Scientist: The target is a bacterial Pleckstrin homology domain-containing protein from Bacillaceae, possibly just one domain of it: MLSDHSIGYIEVKREIDFYYQMQHIEMQFELQLNLGGITSARHQFDLEHVIDVSHKPFSFGGGILYLHTNQGVFPYNIQVDPTYFIHAFKSLKSKK

The starting design is an 87-residue minibinder: SLRRRMRRARRRYERVLKERAAGRTDPEVERRLNRLLSSMEKVAKGRISERAFKRYAADLAQAFAQTNARRFAETFEGFMRAIDAAQ

Co-folded model of the target and the binder:
Amino acid sequence: MLSDHSIGYIEVKREIDFYYQMQHIEMQFELQLNLGGITSARHQFDLEHVIDVSHKPFSFGGGILYLHTNQGVFPYNIQVDPTYFIHAFKSLKSKK
Amino acid sequence: SLRRRMRRARRRYERVLKERAAGRTDPEVERRLNRLLSSMEKVAKGRISERAFKRYAADLAQAFAQTNARRFAETFEGFMRAIDAAQ
Repeated sequence: MLSDHSIGYIEVKREIDFYYQMQHIEMQFELQLNLGGITSARHQFDLEHVIDVSHKPFSFGGGILYLHTNQGVFPYNIQVDPTYFIHAFKSLKSKK
Repeated sequence: SLRRRMRRARRRYERVLKERAAGRTDPEVERRLNRLLSSMEKVAKGRISERAFKRYAADLAQAFAQTNARRFAETFEGFMRAIDAAQ
């Protein structure tokens, strides 16, 4: 059984409501981590292509999780402490 | 002071725009975005709700990831207007 790890993140969608006003809607997504790599709503990264995962905390919780990849740095707005996700990533990277 | 913090936030915002226009991404991206977010958090504290700040931060990070310069600018300017309105 392969251990799958996930962490939630949000994106903001802009929509015109019934009163023709711009509204901001929070959409919930997950980063999924396994031996195949990391999958987001928008990208699939092979594990070998993810160099590091880091975190910028906000003082009131959550923060930004960064994926450092061969294609650049990808930020994700997270709502929870990412320590176990980052640890899981580093554990999987050490296996090859 | 708030005025000093807002000026710093704007300078850091402009630095991120410049990096983006130059097409640079790798070793400075996280650091510069972090500095901007920290400056915005200091400006926001006690003036807008934590939920509102998180929404601006999410929108900003999303616009950055999508290379959406227009949305990035609109989000930052909206944030600055929200701070002004809280005065």

Where do they meet?

Colleague: Mostly on the target's strands. Binder helix 2 lies against target Ser54, Lys56, Phe58, Tyr66 and His68, reaching a loop at Ser59 and Phe60. Helix 3 also covers both phenylalanines and extends to target His24, Pro75 and Asn77, while helix 4 meets target Arg14. Every structure and outcome here comes from computation rather than experiment.

Scientist: What does the binder mutation p.Asn34Trp do?

Colleague: This candidate ranks far lower than the start, which remains the parent sequence. Binder Asn34, in helix 2, rests against target Lys56 and Tyr66 and hydrogen-bonds to the tyrosine. Tryptophan touches both, plus target His55, but loses the bond, and binder Leu33 leaves Tyr66. The large ring probably fits this polar spot poorly.

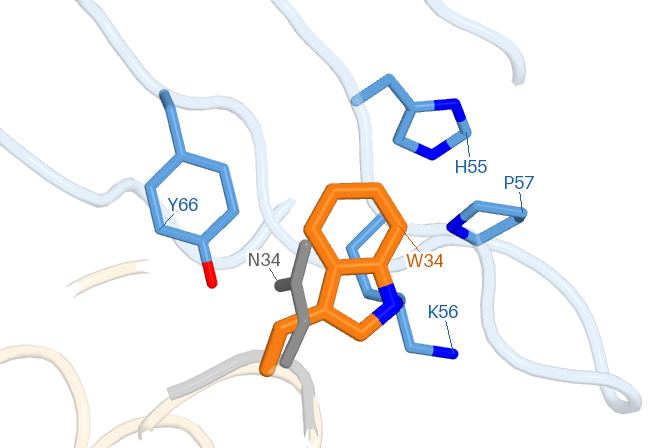
Binder p.Asn34Trp beside target His55, Lys56 and Tyr66, with the old side chain gray, the new one orange and target residues blue. Dashes in these pictures mark polar contacts in a single prediction; the description keeps to bonds found in a majority of the models.

Scientist: And p.Ala58Leu, in helix 3?

Colleague: It ranks higher and becomes the parent sequence. Alanine touches target Ile10 and Asn77; leucine keeps Asn77 and reaches Ile64 instead of Ile10. The pose shifts, bringing binder Leu37 onto target Lys56 and binder Lys54 onto target Phe58, although binder Asp59 and Gln62 lose contacts. Better burial of nonpolar surface may outweigh those losses.

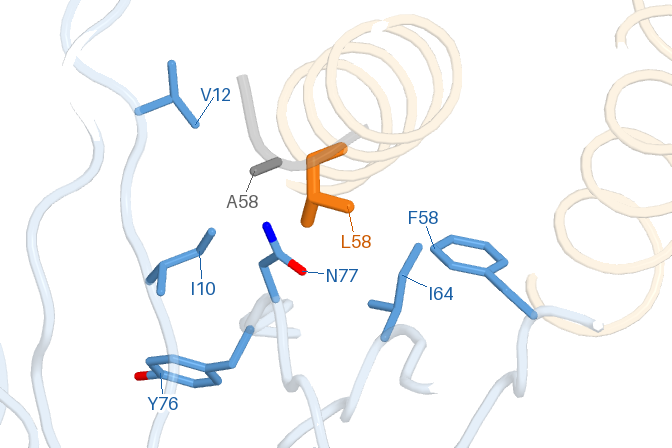
Binder p.Ala58Leu among target Ile10, Ile64 and Asn77.

Scientist: How does p.Glu41His fare?

Colleague: It is predicted to weaken binding greatly. Binder Glu41, in helix 2, lies along target Phe58, Ser59 and Phe60, hydrogen-bonding to the serine's backbone and side chain. Histidine retains only the Phe60 contact. A carboxylate can accept both bonds at once, an arrangement the ring apparently cannot reproduce.

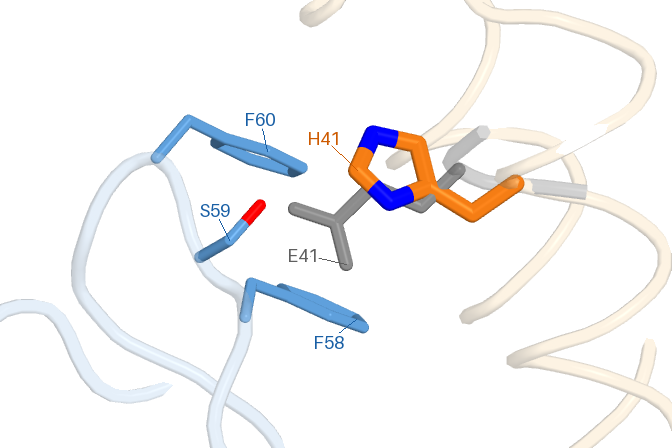
Binder p.Glu41His beside target Phe58, Ser59 and Phe60.

Scientist: What about p.Arg55Tyr?

Colleague: That candidate ranks much lower. Binder Arg55, in helix 3, leans on target His24. Tyrosine keeps this, touches target Val12 and hydrogen-bonds to target Glu26. However, the binder moves, and its Glu41 no longer nestles against target Phe58 and Ser59. The local gains may come at the expense of fit elsewhere.

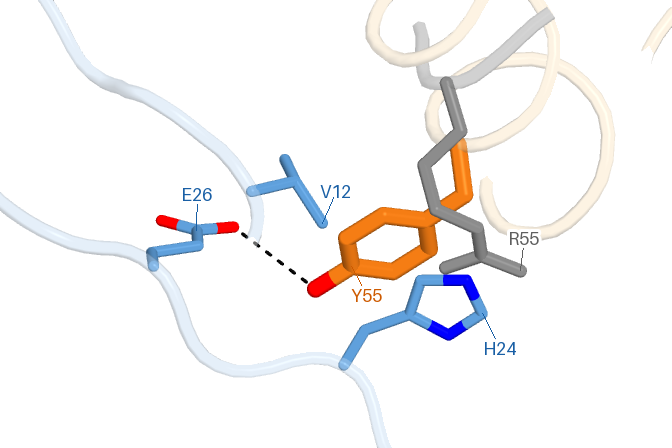
Binder p.Arg55Tyr with target Val12, His24 and Glu26.

Scientist: And p.Arg55Gln at the same position?

Colleague: The ranking is essentially unchanged, so arginine stays. Glutamine gives up target His24 and only grazes target Val12. In this parent sequence, neither the positive charge nor the histidine contact seems essential.

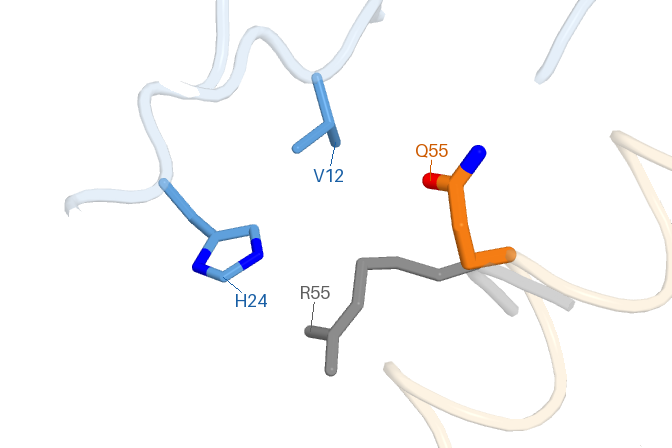
Binder p.Arg55Gln near target Val12 and His24.

Scientist: What happens with p.Asn34Ser?

Colleague: It is expected to reduce affinity sharply. Serine still touches target Lys56 and hydrogen-bonds to target Tyr66, but no longer sits snugly against that tyrosine. The pose changes, and binder Arg51 loses a salt bridge to target Glu26. Taken with tryptophan, this suggests that the position needs asparagine's size as well as its hydrogen bond.

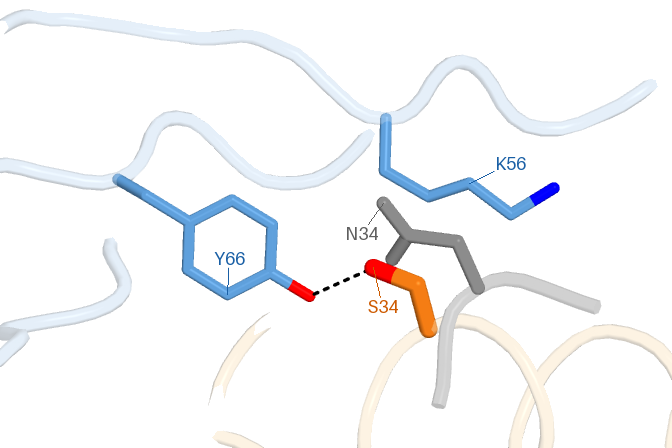
Binder p.Asn34Ser beside target Lys56 and Tyr66.

Scientist: How about p.Leu58Tyr?

Colleague: It is predicted to strengthen binding, and the parent sequence now carries Tyr58. Where leucine touches target Ile64 and Asn77, tyrosine lies along target Pro75, Tyr76 and Asn77 and hydrogen-bonds to the proline's backbone. Binder Lys54 and Arg55 gain hydrogen bonds to target Gln79 and His24 respectively, and binder Asp59 regains a salt bridge with target Arg14. The benefit plausibly comes from this whole network.

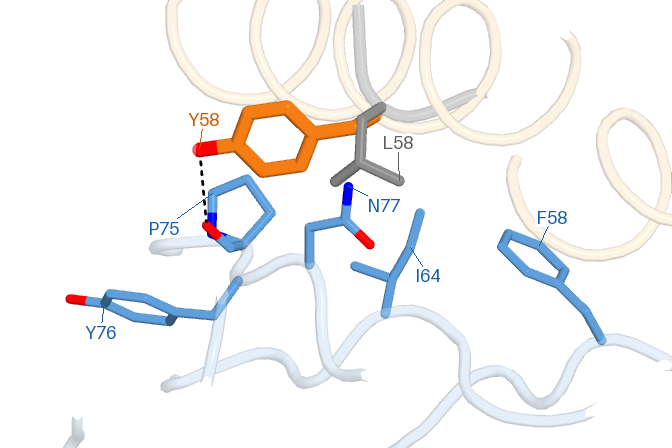
Binder p.Leu58Tyr among target Ile64, Pro75, Tyr76 and Asn77.

Scientist: What do p.Glu41Leu and p.Arg55Lys do together?

Colleague: The pair ranks far lower. Leucine cannot make glutamate's hydrogen bonds to target Ser59 and touches only Phe60. Lysine stays against target His24 but loses arginine's bond to it, and brings its positive charge near target Arg14. Either change could hurt, and their shares cannot be separated.

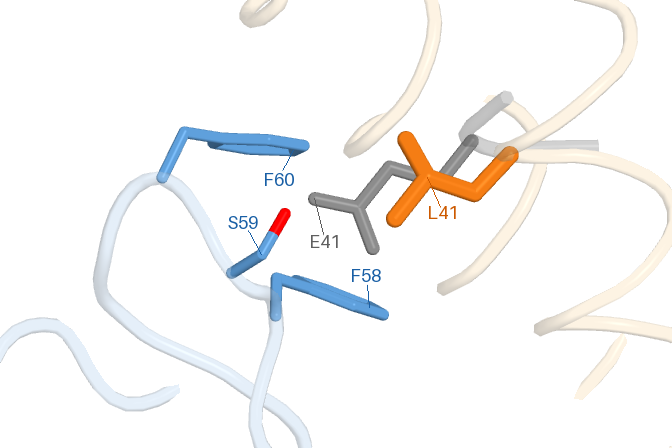
Binder p.Glu41Leu with target Phe58, Ser59 and Phe60.

Scientist: And p.Asn34His with p.Ala61Met?

Colleague: A large drop in affinity is expected. Histidine keeps the contact with target Lys56 but drops the hydrogen bond to Tyr66. In helix 3, binder Ala61 sits against target Ile64 and Pro75, and methionine additionally reaches Tyr66. The binder shifts, and its Tyr58 comes away from Pro75. Crowding, the missing bond or both could be responsible.

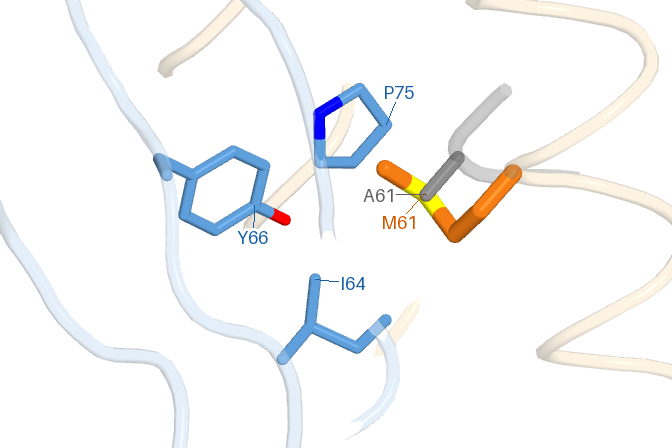
Binder p.Ala61Met among target Ile64, Tyr66 and Pro75.

Scientist: What about p.Asn34Tyr with p.Glu50Arg?

Colleague: This candidate ranks far below the parent sequence. Tyrosine spreads over target His55, Lys56 and Tyr66, hydrogen-bonding to Ser54 rather than Tyr66. Binder position 50, in helix 3, touches target Phe60 with either side chain. The resemblance to tryptophan casts suspicion on the ring at 34, but the charge reversal may also matter.

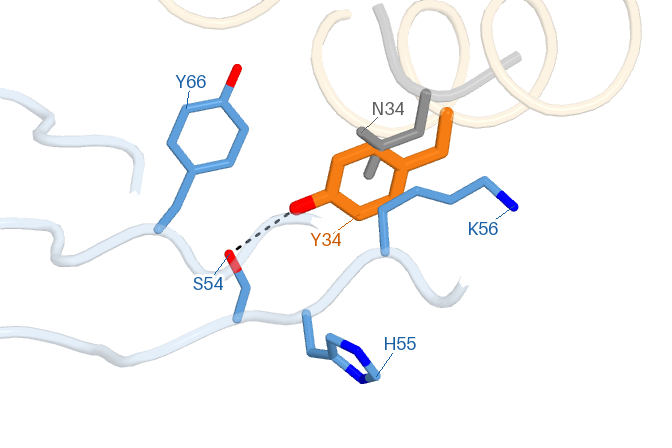
Binder p.Asn34Tyr beside target Ser54, His55, Lys56 and Tyr66.

Scientist: How does p.Arg55Ala compare?

Colleague: It ranks lower. In this parent sequence, arginine touches target Val12 and His24 and hydrogen-bonds to the histidine, whereas alanine makes no lasting contact. Binder Tyr58 also loses its bond to target Pro75. Since glutamine is tolerated in the Leu58 design, side-chain reach may count for more than charge, though the backgrounds differ.

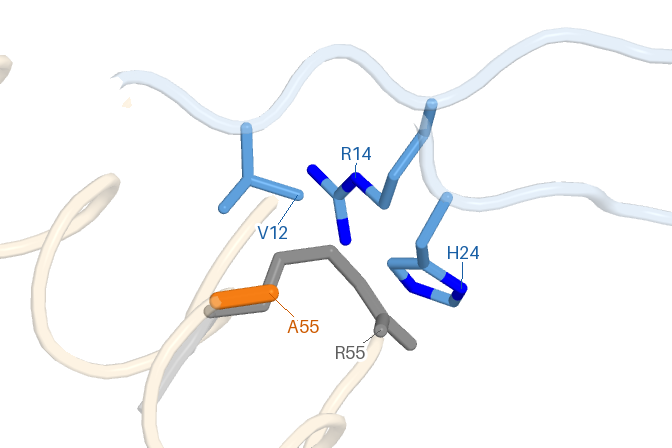
Binder p.Arg55Ala near target Val12, Arg14 and His24.

Scientist: And p.Glu41Asp with p.Phe53Tyr?

Colleague: Together they are predicted to weaken binding. Aspartate preserves both hydrogen bonds to target Ser59 but, being one carbon shorter, loses glutamate's close fit along Phe58 to Phe60. Binder position 53, in helix 3, touches both target phenylalanines with either ring, while binder Arg55 loses its bond to target His24. Length at 41 may matter, although the added hydroxyl at 53 cannot be ruled out.

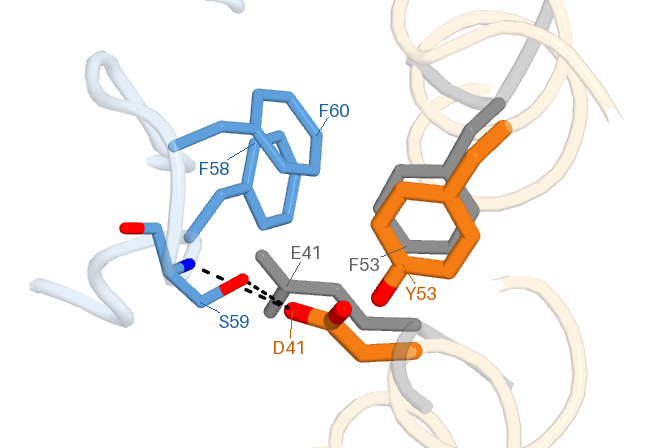
Binder p.Glu41Asp and p.Phe53Tyr with target Phe58, Ser59 and Phe60.

Scientist: What comes of p.Arg55Thr with p.Ala57Ser?

Colleague: The candidate ranks much lower. Threonine loses target His24 and merely brushes Val12 and Arg14, and binder Tyr58 no longer bonds to target Pro75. Serine, like alanine, sits against target Phe58, but places a polar group by that nonpolar ring. Both new residues also favor helices less, which might add to the cost.

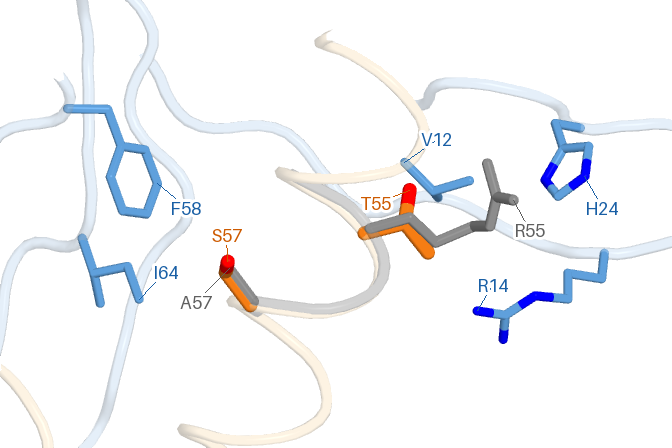
Binder p.Arg55Thr and p.Ala57Ser near target Val12, Arg14, His24 and Phe58.

Scientist: How about p.Ala52Glu?

Colleague: Predicted binding stays about level, and the mutation is not kept. Neither side chain at this helix 3 position makes steady contact with the target. Binder Arg55 loses its hydrogen bond to target His24, suggesting that this bond alone counts for little.

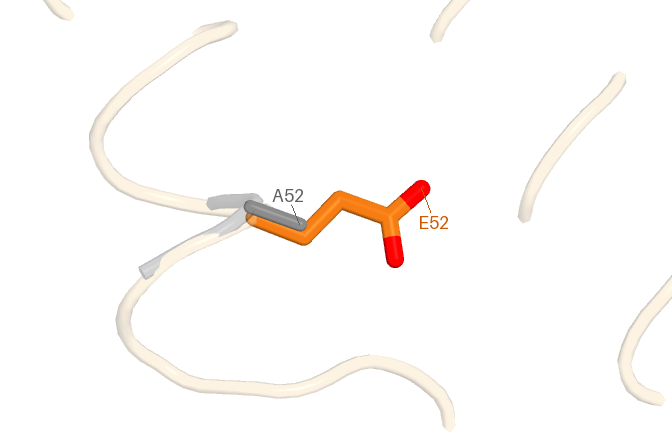
Binder p.Ala52Glu, with no target residue close enough to be drawn.

Scientist: What does p.Ser38Asp do?

Colleague: It ranks about the same, so serine stays. In helix 2, the serine's hydrogen bond to target Lys56 becomes a salt bridge. Pairing charges also means stripping water from them, which may cancel the added attraction.

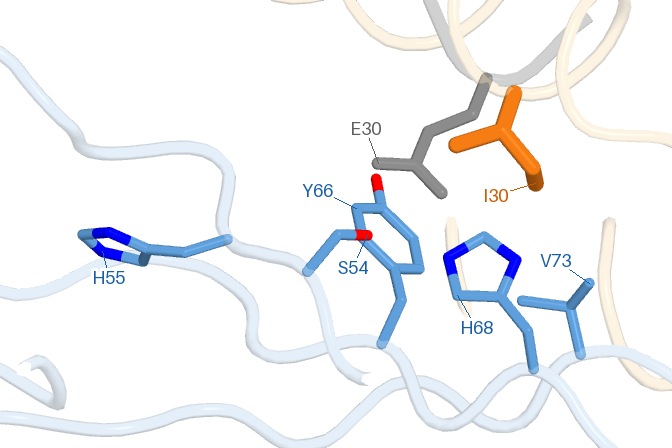
Binder p.Ser38Asp beside target Lys56.

Scientist: And p.Ser38Glu?

Colleague: Little change in affinity is expected, and the parent sequence stands. The longer glutamate both rests on target Lys56 and forms a salt bridge with it, while binder Tyr58 loses its bond to target Pro75. The lysine seems similarly served by a hydroxyl or a carboxylate.

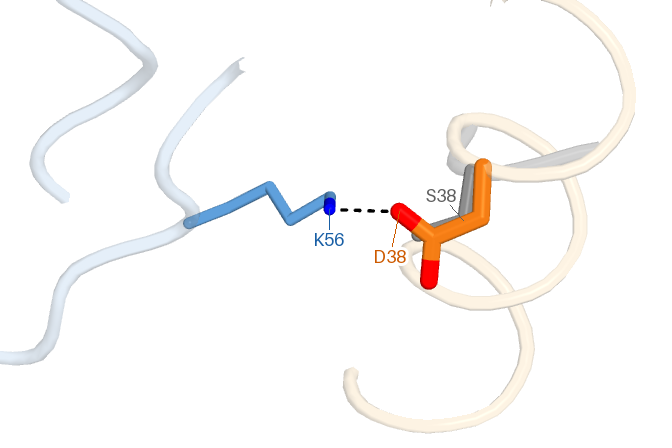
Binder p.Ser38Asp, the aspartate counterpart, beside target Lys56.

Scientist: What about p.Glu30Ile with p.Ala57Glu?

Colleague: That combination is predicted to weaken binding severely. Binder Glu30, in helix 2, hydrogen-bonds to target Ser54 and His68 and touches Tyr66; isoleucine simply lies against Tyr66, His68 and Val73. Glutamate at 57 puts a charge against target Phe58, which loses contact with binder Glu41 and Phe53. Disruption of that aromatic patch is a plausible cause, but neither mutation is isolated.

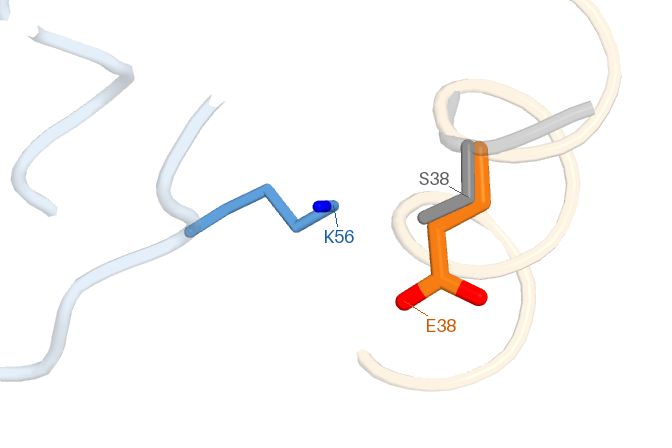
Binder p.Ser38Glu beside target Lys56.

Scientist: And p.Glu30Leu with p.Tyr58Val?

Colleague: The pair is expected to enhance affinity and becomes the parent sequence. Leucine keeps target Tyr66 while giving up the bonds to Ser54 and His68. Valine leaves target Pro75 and Tyr76 to sit against Ile64 and Asn77. Binder Lys54 settles onto target Gly63 and Asn77, hydrogen-bonding to the latter, although binder Leu33 and Glu41 lose some contacts. The smaller valine may make room for that lysine, but neither mutation can be credited alone.

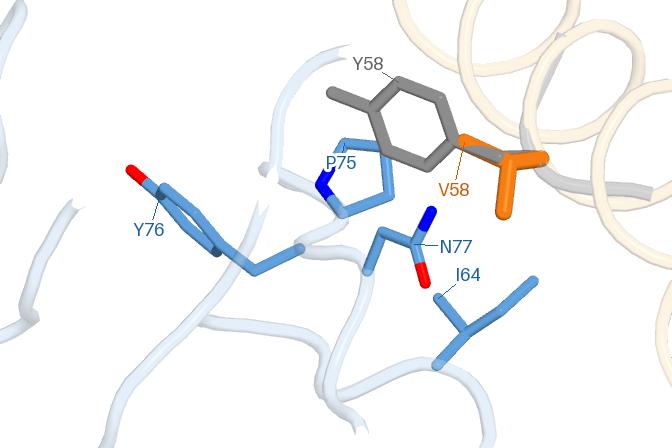
Binder p.Tyr58Val among target Ile64, Pro75, Tyr76 and Asn77.

Scientist: Which design ranks highest overall?

Colleague: That one, which ranks far higher than the start and differs from it by p.Glu30Leu and p.Ala58Val: SLRRRMRRARRRYERVLKERAAGRTDPEVLRRLNRLLSSMEKVAKGRISERAFKRYAVDLAQAFAQTNARRFAETFEGFMRAIDAAQ

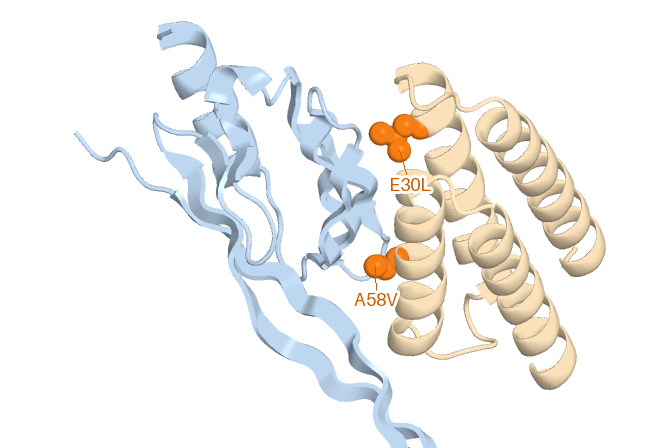
The whole final complex, with the target pale blue, the binder pale orange and the changed side chains, Leu30 and Val58, as orange spheres.

Scientist: So what does this target want from a binder?

Colleague: The predictions favor two well-fitted polar residues on binder helix 2: Asn34 against target Lys56 and Tyr66, and Glu41 bonded to target Ser59. On helix 3, they favor keeping Phe53 and small Ala57 against target Phe58, and Ala61 against target Pro75, though that evidence comes from paired mutations. Binder position 58 does better with more than alanine: leucine, tyrosine or, alongside Leu30, valine. Position 55 suits a long, flexible polar side chain, while 38 accepts serine or either acid. The things to avoid appear to be rings or serine at 34, losing the carboxylate at 41, tyrosine or very short residues at 55, and polar groups at 57.